# Side-chain replacements in a minibinder against a RelE/ParE family toxin

The target was a type II toxin-antitoxin system RelE/ParE family toxin from Segatella copri.

Target sequence: MEIKITWSTLAKQQLKDIGQYVADNFGERTANKSLERIVKKVNSLYVFPESGSFDKKYSTDSYTVRHLTIHPNVVYYIQFANQITIMAVAHEKQSPQTVSSMITRFIEHHTK

Starting binder sequence: MSKYGKEFAKTYNDILEYGEKRFNEIREKGGLTEEEKQEEIKKVLRELKKLLEKKLEEAFKKAPKSEHMSLILQYIEGVQEAQRLSSN

Computed backbone of the complex, before any changes:
Amino acid sequence: MEIKITWSTLAKQQLKDIGQYVADNFGERTANKSLERIVKKVNSLYVFPESGSFDKKYSTDSYTVRHLTIHPNVVYYIQFANQITIMAVAHEKQSPQTVSSMITRFIEHHTK
Amino acid sequence: MSKYGKEFAKTYNDILEYGEKRFNEIREKGGLTEEEKQEEIKKVLRELKKLLEKKLEEAFKKAPKSEHMSLILQYIEGVQEAQRLSSN
């Protein structure tokens, strides 16, 4: 089956917020490069869907949760068979509780 | 929307229309098994993703840096729509 990648509404907003923050503080060229790096890393999942670090506490037999690190950002994604959803794009210094809340809320909404 | 955003939106819509046409032709063609249809649909979807990526790169060359973030977001939406069309 062909890998399909979808970005959640939250993840798209977080990408936009990252771009704006970096543009405001480091200039548009740096912001563009940061976003391009994140998107390019996410697109590598079409070929290497299991390349992210495994997040055992959120994963089950039915789906896996993994993360990719693109310093200073972390991309959290969930995989159901051939379908990947980018659940969140967080800063690596985000609190574990904030990250956990984003992941568990997404899973609760999408597991019925 | 800027003229660069409008130009990319037109390009992305042309790609999606082409893709939808190809998907429908495969689905309606006689003489193919469901497995053969799905393999052909996957080939078209890969083609659409490559076209969208190529057109984003071309748009980056034309557009000022201030437009690049919105073009990236449109690209993400375009790929998601191509995937949705392939699943019909």

All structures and binding outcomes described here were computed rather than measured.

## Candidate 1: K65Q

K65, on the binder's third helix, sat near the like-charged target R29 and hydrogen-bonded through its backbone to target N32. Against the target, K65Q gave a predicted gain in affinity and became the parent sequence.

Glutamine kept the backbone bond, added a side-chain hydrogen bond to N32 and rested against R29. It probably helped by trading charge repulsion for a compatible polar contact.

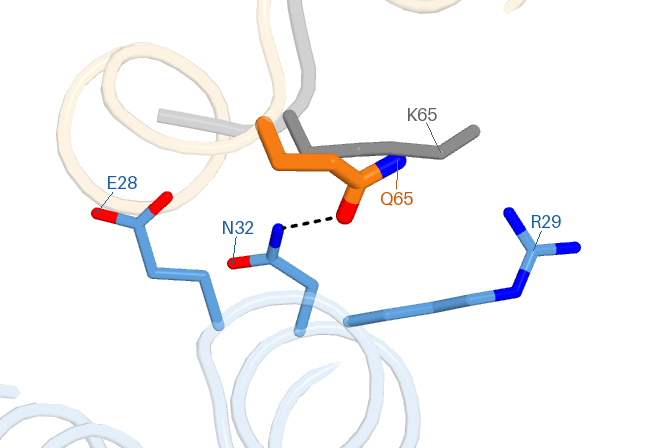
K65Q beside target E28, R29 and N32, with the old side chain gray, the new one orange and target residues blue. Dashes in these pictures mark polar contacts in a single prediction; the description keeps to bonds found in a majority of the models.

## Candidate 2: K49I

In the parent sequence, K49 on the second helix lay against target Y46. On this prediction, K49I would make binding much weaker, so lysine stayed.

Isoleucine still touched Y46, leaving the loss unexplained by contacts. Its branch close to the backbone may have fitted this helical site poorly.

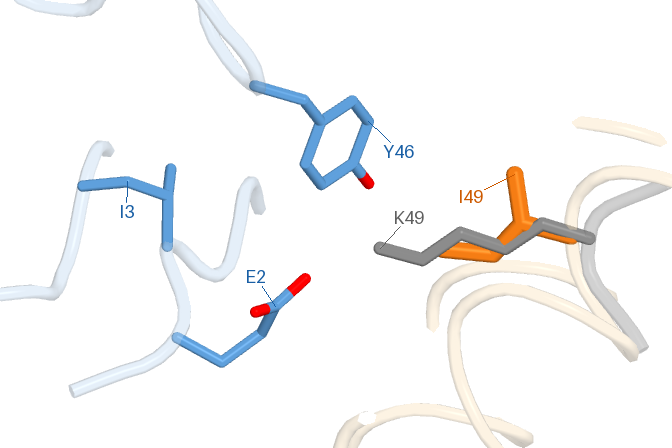
Binder K49I with target E2, I3 and Y46.

## Candidate 3: K49L

The same binder lysine, next to target Y46, was changed to leucine. Predicted binding was essentially unaffected, and the parent sequence stood.

Leucine also lay against Y46. A positive charge therefore seemed dispensable here, and the contrast with its isomer isoleucine pointed to side-chain shape.

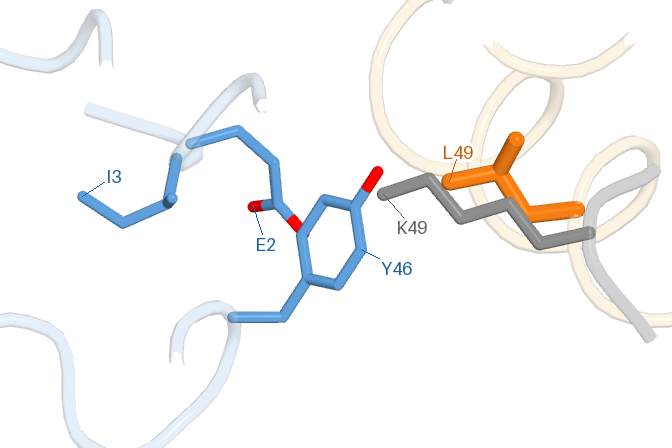
Binder K49L with target E2, I3 and Y46.

## Candidate 4: E77F

E77, on the binder's third helix, leaned on target K12 and formed a salt bridge with it. With E77F, computed affinity fell far below that of the parent sequence, and the replacement was dropped.

The complex could not be modelled reliably, so the new contacts were unknown. Phenylalanine cannot form a salt bridge, making loss of that charge pair a plausible cause.

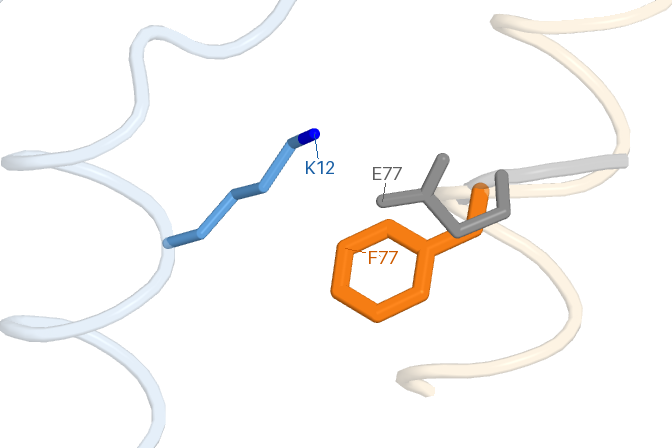
Binder E77F with target K12.

## Candidate 5: L45I

L45, on the binder's second helix, only grazed target E2. After L45I, the binder was predicted to hold the target about as tightly as the parent sequence did. Leucine was kept.

Isoleucine made no consistent contact with the target, suggesting that the original light touch contributed little.

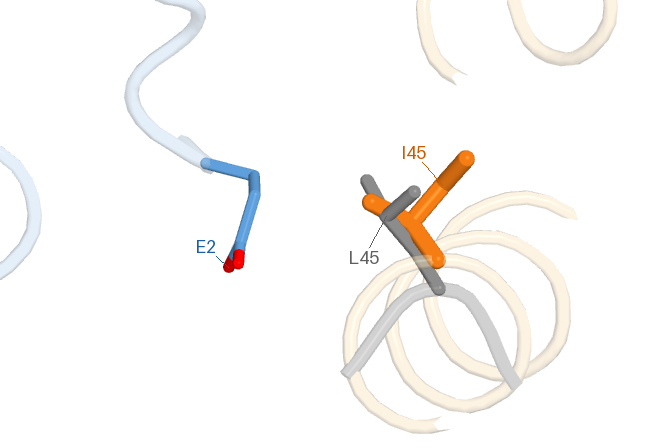
Binder L45I with target E2.

## Candidate 6: I76V

Binder I76, on the third helix, sat against target W7. Carrying I76V, the binder was expected to bind less readily, and isoleucine remained.

Valine touched target W7 and V39. Elsewhere, binder M69 gained a backbone hydrogen bond to target N32, and binder L73 reached target L15. These added contacts did not explain the loss, though the smaller valine may have filled the hydrophobic space beside W7 less well.

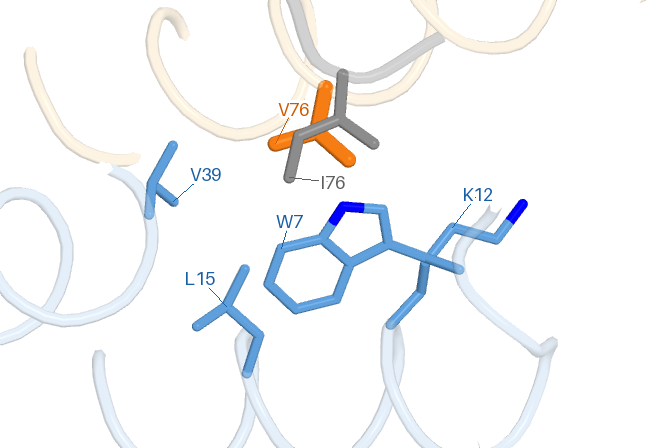
Binder I76V among target W7, K12, L15 and V39.

## Candidate 7: Q83E

Q83, on the binder's third helix, touched target K4 and hydrogen-bonded to target Y46 and the backbone of target I5. Q83E showed no appreciable change in predicted affinity and was not adopted.

Glutamate preserved those contacts and also pressed against Y46. Its similar shape probably let it stand in for glutamine.

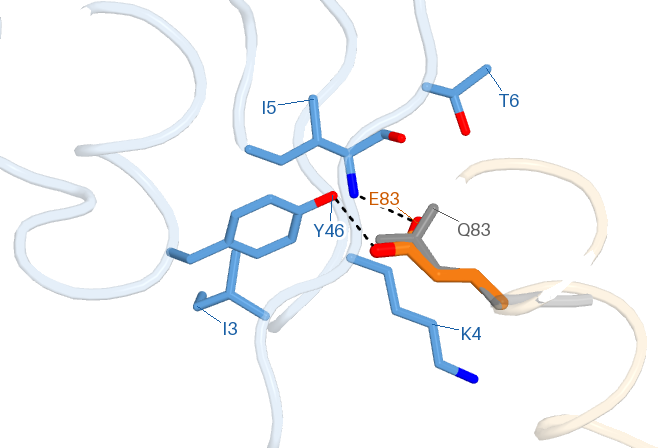
Binder Q83E with target I3, K4, I5, T6 and Y46.

## Candidate 8: L45Y

Binder L45, in marginal contact with target E2, was replaced by tyrosine. By this calculation, L45Y would weaken binding, so the parent sequence was unchanged.

Tyrosine made fuller contact with E2, which did not itself explain the decline. Since isoleucine had been tolerated, the ring may have been too bulky for the site.

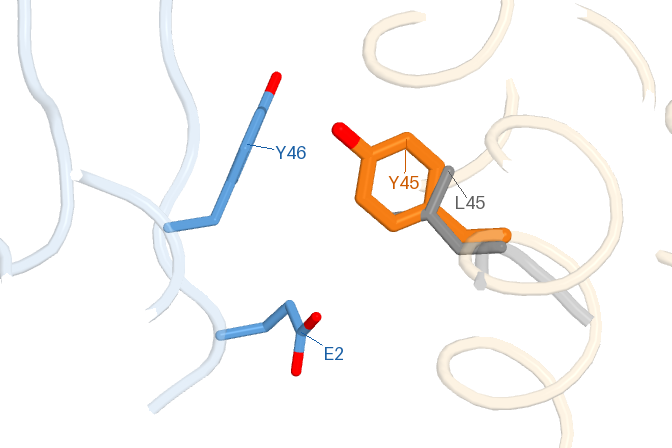
Binder L45Y with target E2 and Y46.

## Candidate 9: F60Q, H68F and S87M

Binder F60, on the second helix, lay against target E36. On the third helix, binder H68 touched target N32, and binder S87 hydrogen-bonded to target K4. With F60Q, H68F and S87M together, predicted binding suffered badly, and none was kept.

Each new residue touched the same partner as before, but the hydrogen bond to K4 disappeared. Binder Y75 also gained contact with target V39. Altered polarity at these sites may have been costly, but no single replacement could be blamed.

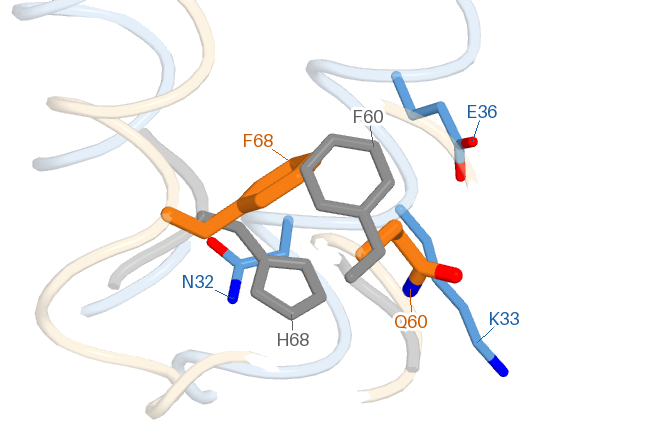
F60Q and H68F near target N32, K33 and E36, with the old binder superimposed on the new pose.

## Candidate 10: K49R

Binder K49, resting on target Y46, was changed to arginine. Computed affinity improved over the parent sequence, and K49R was carried forward alongside K65Q.

Arginine retained the Y46 contact and formed a salt bridge with target E2. Its longer reach and broad charged group probably let it serve both partners more readily than lysine could.

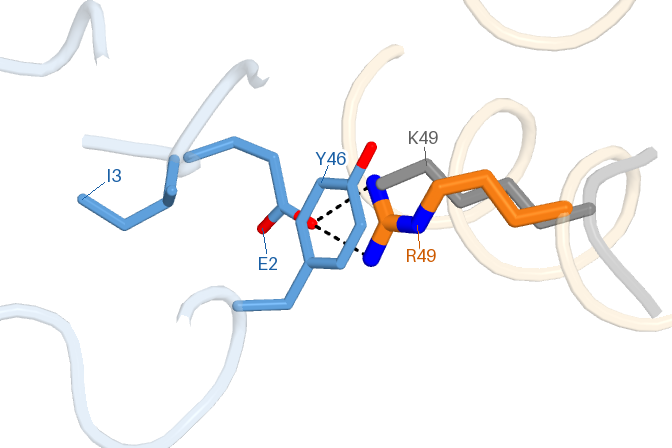
Binder K49R with target E2, I3 and Y46.

## Candidate 11: L45Y, Q65H and L73A

Binder L45 now brushed target E2 and K4, binder Q65 touched target R29 and hydrogen-bonded to target N32, and binder L73 on the third helix lay against target K16. After L45Y, Q65H and L73A, the modelled binder held on far more loosely than the parent sequence, and the set was discarded.

Tyrosine settled against E2 and K4, and histidine preserved glutamine's contacts. Alanine had no lasting target contact, and binder Q83 lost its hydrogen bond to target Y46. Those losses may have added to the penalty seen with L45Y alone, but their shares were not separable.

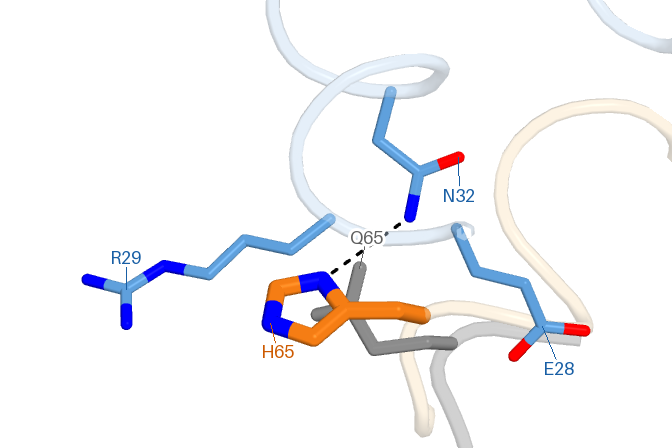
Binder Q65H with target E28, R29 and N32.

## Candidate 12: Q83E

Q83E was tried again, now with R49 in the binder. Binder Q83 still touched target K4 and hydrogen-bonded to the target's Y46 and I5 backbone. The candidate was predicted to bind much as before, and glutamine stayed.

Glutamate kept all those contacts. Again, a negative charge near K4 appeared to offer no net benefit.

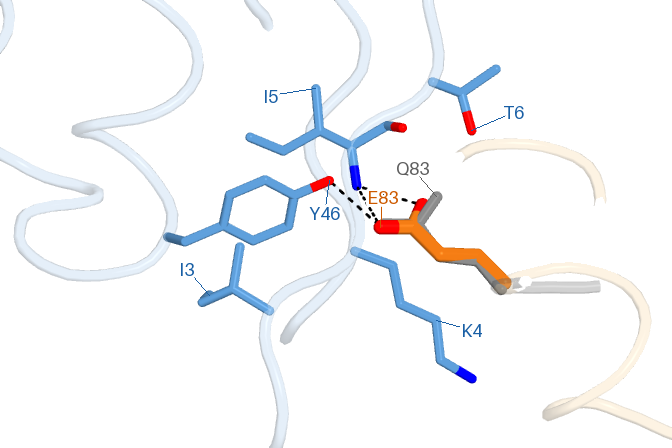
Binder Q83E beside target I3, K4, I5, T6 and Y46.

## Candidate 13: S87A

S87, near the binder's C-terminus, hydrogen-bonded to target K4. S87A produced essentially no change in computed affinity and was not carried forward.

Alanine lacked the hydroxyl and only skimmed K4. The hydrogen bond was probably worth little, as is common where water can substitute for a polar partner.

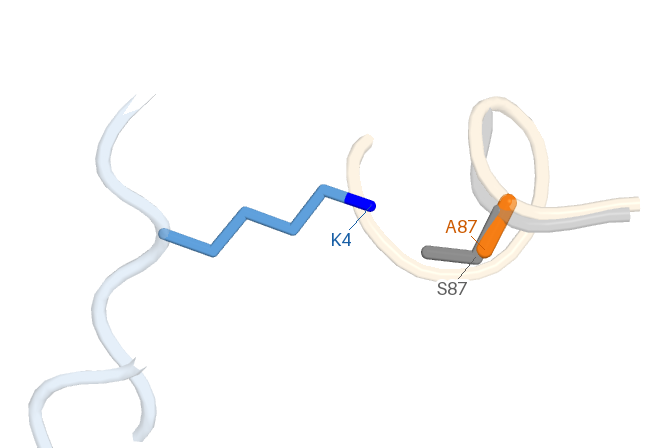
Binder S87A with target K4.

## Candidate 14: Q65I

Binder Q65 rested against target R29 and hydrogen-bonded to target N32 through both backbone and side chain. The prediction was that Q65I would make binding weaker, so glutamine was retained.

Isoleucine touched target E28 and R29 and kept the backbone bond, but lost the side-chain bond. As with K65Q, the result suggested that this polar patch preferred a neutral hydrogen-bonding partner.

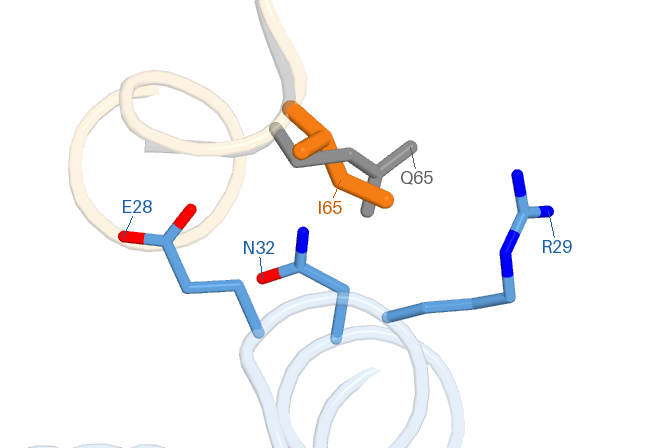
Binder Q65I with target E28, R29 and N32.

## Candidate 15: Y12I, K42D and M69L

Binder Y12, on the first helix, had no persistent target contact. Binder K42, on the second, touched target E2, and binder M69, on the third, lay against target G19 and L35. With Y12I, K42D and M69L, predicted binding improved, and all three entered the parent sequence.

Binder I12 remained out of contact, while D42 touched target M1 and E2 and hydrogen-bonded to the E2 backbone. Binder L69 sat against target K16 and L35. Binder Q38 also reached target M1, and binder R49 added packing against E2. A better hold on the target's N-terminus or a better fit near L35 could have been responsible, but no replacement was tested alone.

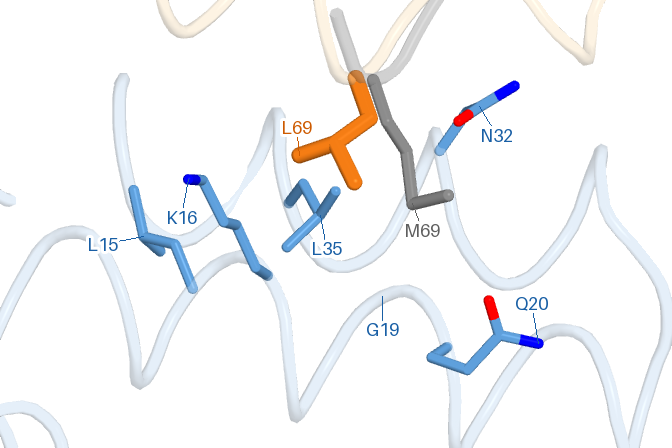
Binder M69L among target L15, K16, G19, Q20, N32 and L35.

## Candidate 16: L73M

Binder L73 leaned on target K16. With L73M, predicted affinity stayed about level with the parent sequence, which was kept.

Methionine spanned target K12 and K16, while binder D42 lost contact with target M1. Either hydrophobic side chain could probably cover the nonpolar stem of K16 adequately.

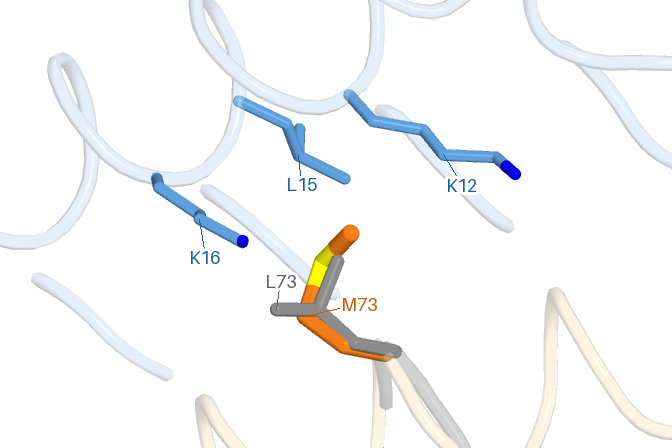
Binder L73M with target K12, L15 and K16.

## Candidate 17: F60Y

The ring of binder F60 lay against target E36. After F60Y, the binder was expected to hold on about as tightly as the parent sequence, and phenylalanine stayed.

Tyrosine kept the E36 contact, and binder I72 gained one with target V39. The shared ring probably did the same job in both, with little effect from the hydroxyl.

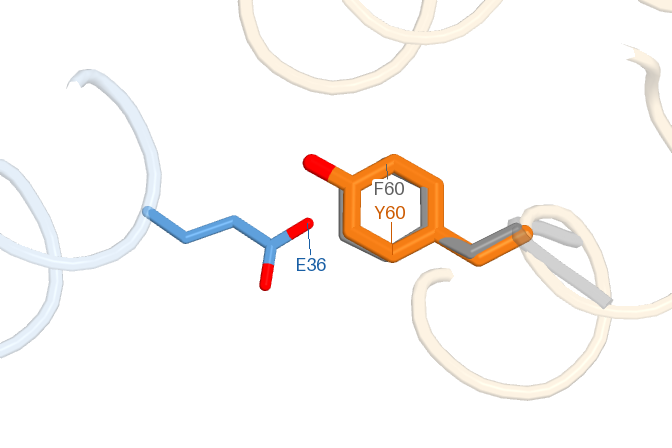
Binder F60Y with target E36.

## The resulting sequence and the target's preferences

The best design overall was candidate 15, carrying Y12I, K42D, K49R, K65Q and M69L. Its predicted binding was far better than that of the starting binder, and its interface was modelled with confidence.

Final binder sequence: MSKYGKEFAKTINDILEYGEKRFNEIREKGGLTEEEKQEEIDKVLRELRKLLEKKLEEAFKKAPQSEHLSLILQYIEGVQEAQRLSSN

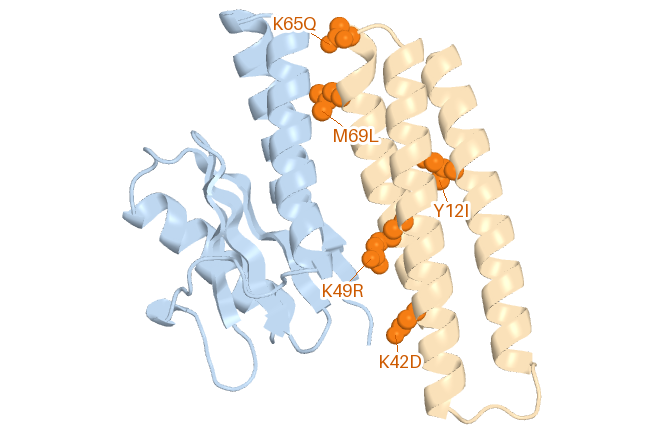
The final complex, with the target pale blue, the binder pale orange and side chains that differ from the start as orange spheres.

The binder's third helix carried most of the interface. The predictions favored substantial aliphatic side chains there: binder L69 and I72 against target L35, binder L69 and L73 against target K16, and binder I76 against target W7. Methionine also served at position 73. Around these, they favored glutamate at binder position 77 to pair with target K12, and glutamine at 65 beside target R29 and N32.

Glutamine or glutamate at binder position 83 supplied hydrogen bonds to the target's I5 backbone and Y46. Binder Y75 and Q80 bonded to target N43 and the W7 backbone, respectively, although neither was varied. The hydrogen bond from binder S87 appeared optional.

On the binder's second helix, the predictions favored arginine at 49, joining binder R46 in pairing with target E2 while also touching target Y46. Leucine or isoleucine suited position 45, and phenylalanine or tyrosine suited 60. Binder D42, I12 and L69 were supported only as a group.

The predictions argued against isoleucine at binder position 49, lysine or isoleucine at 65, tyrosine at 45, valine at 76 and phenylalanine at 77, as well as the combinations F60Q/H68F/S87M and L45Y/Q65H/L73A. Overall, they favored matched shape, charge and hydrogen bonding over simply touching more of the target.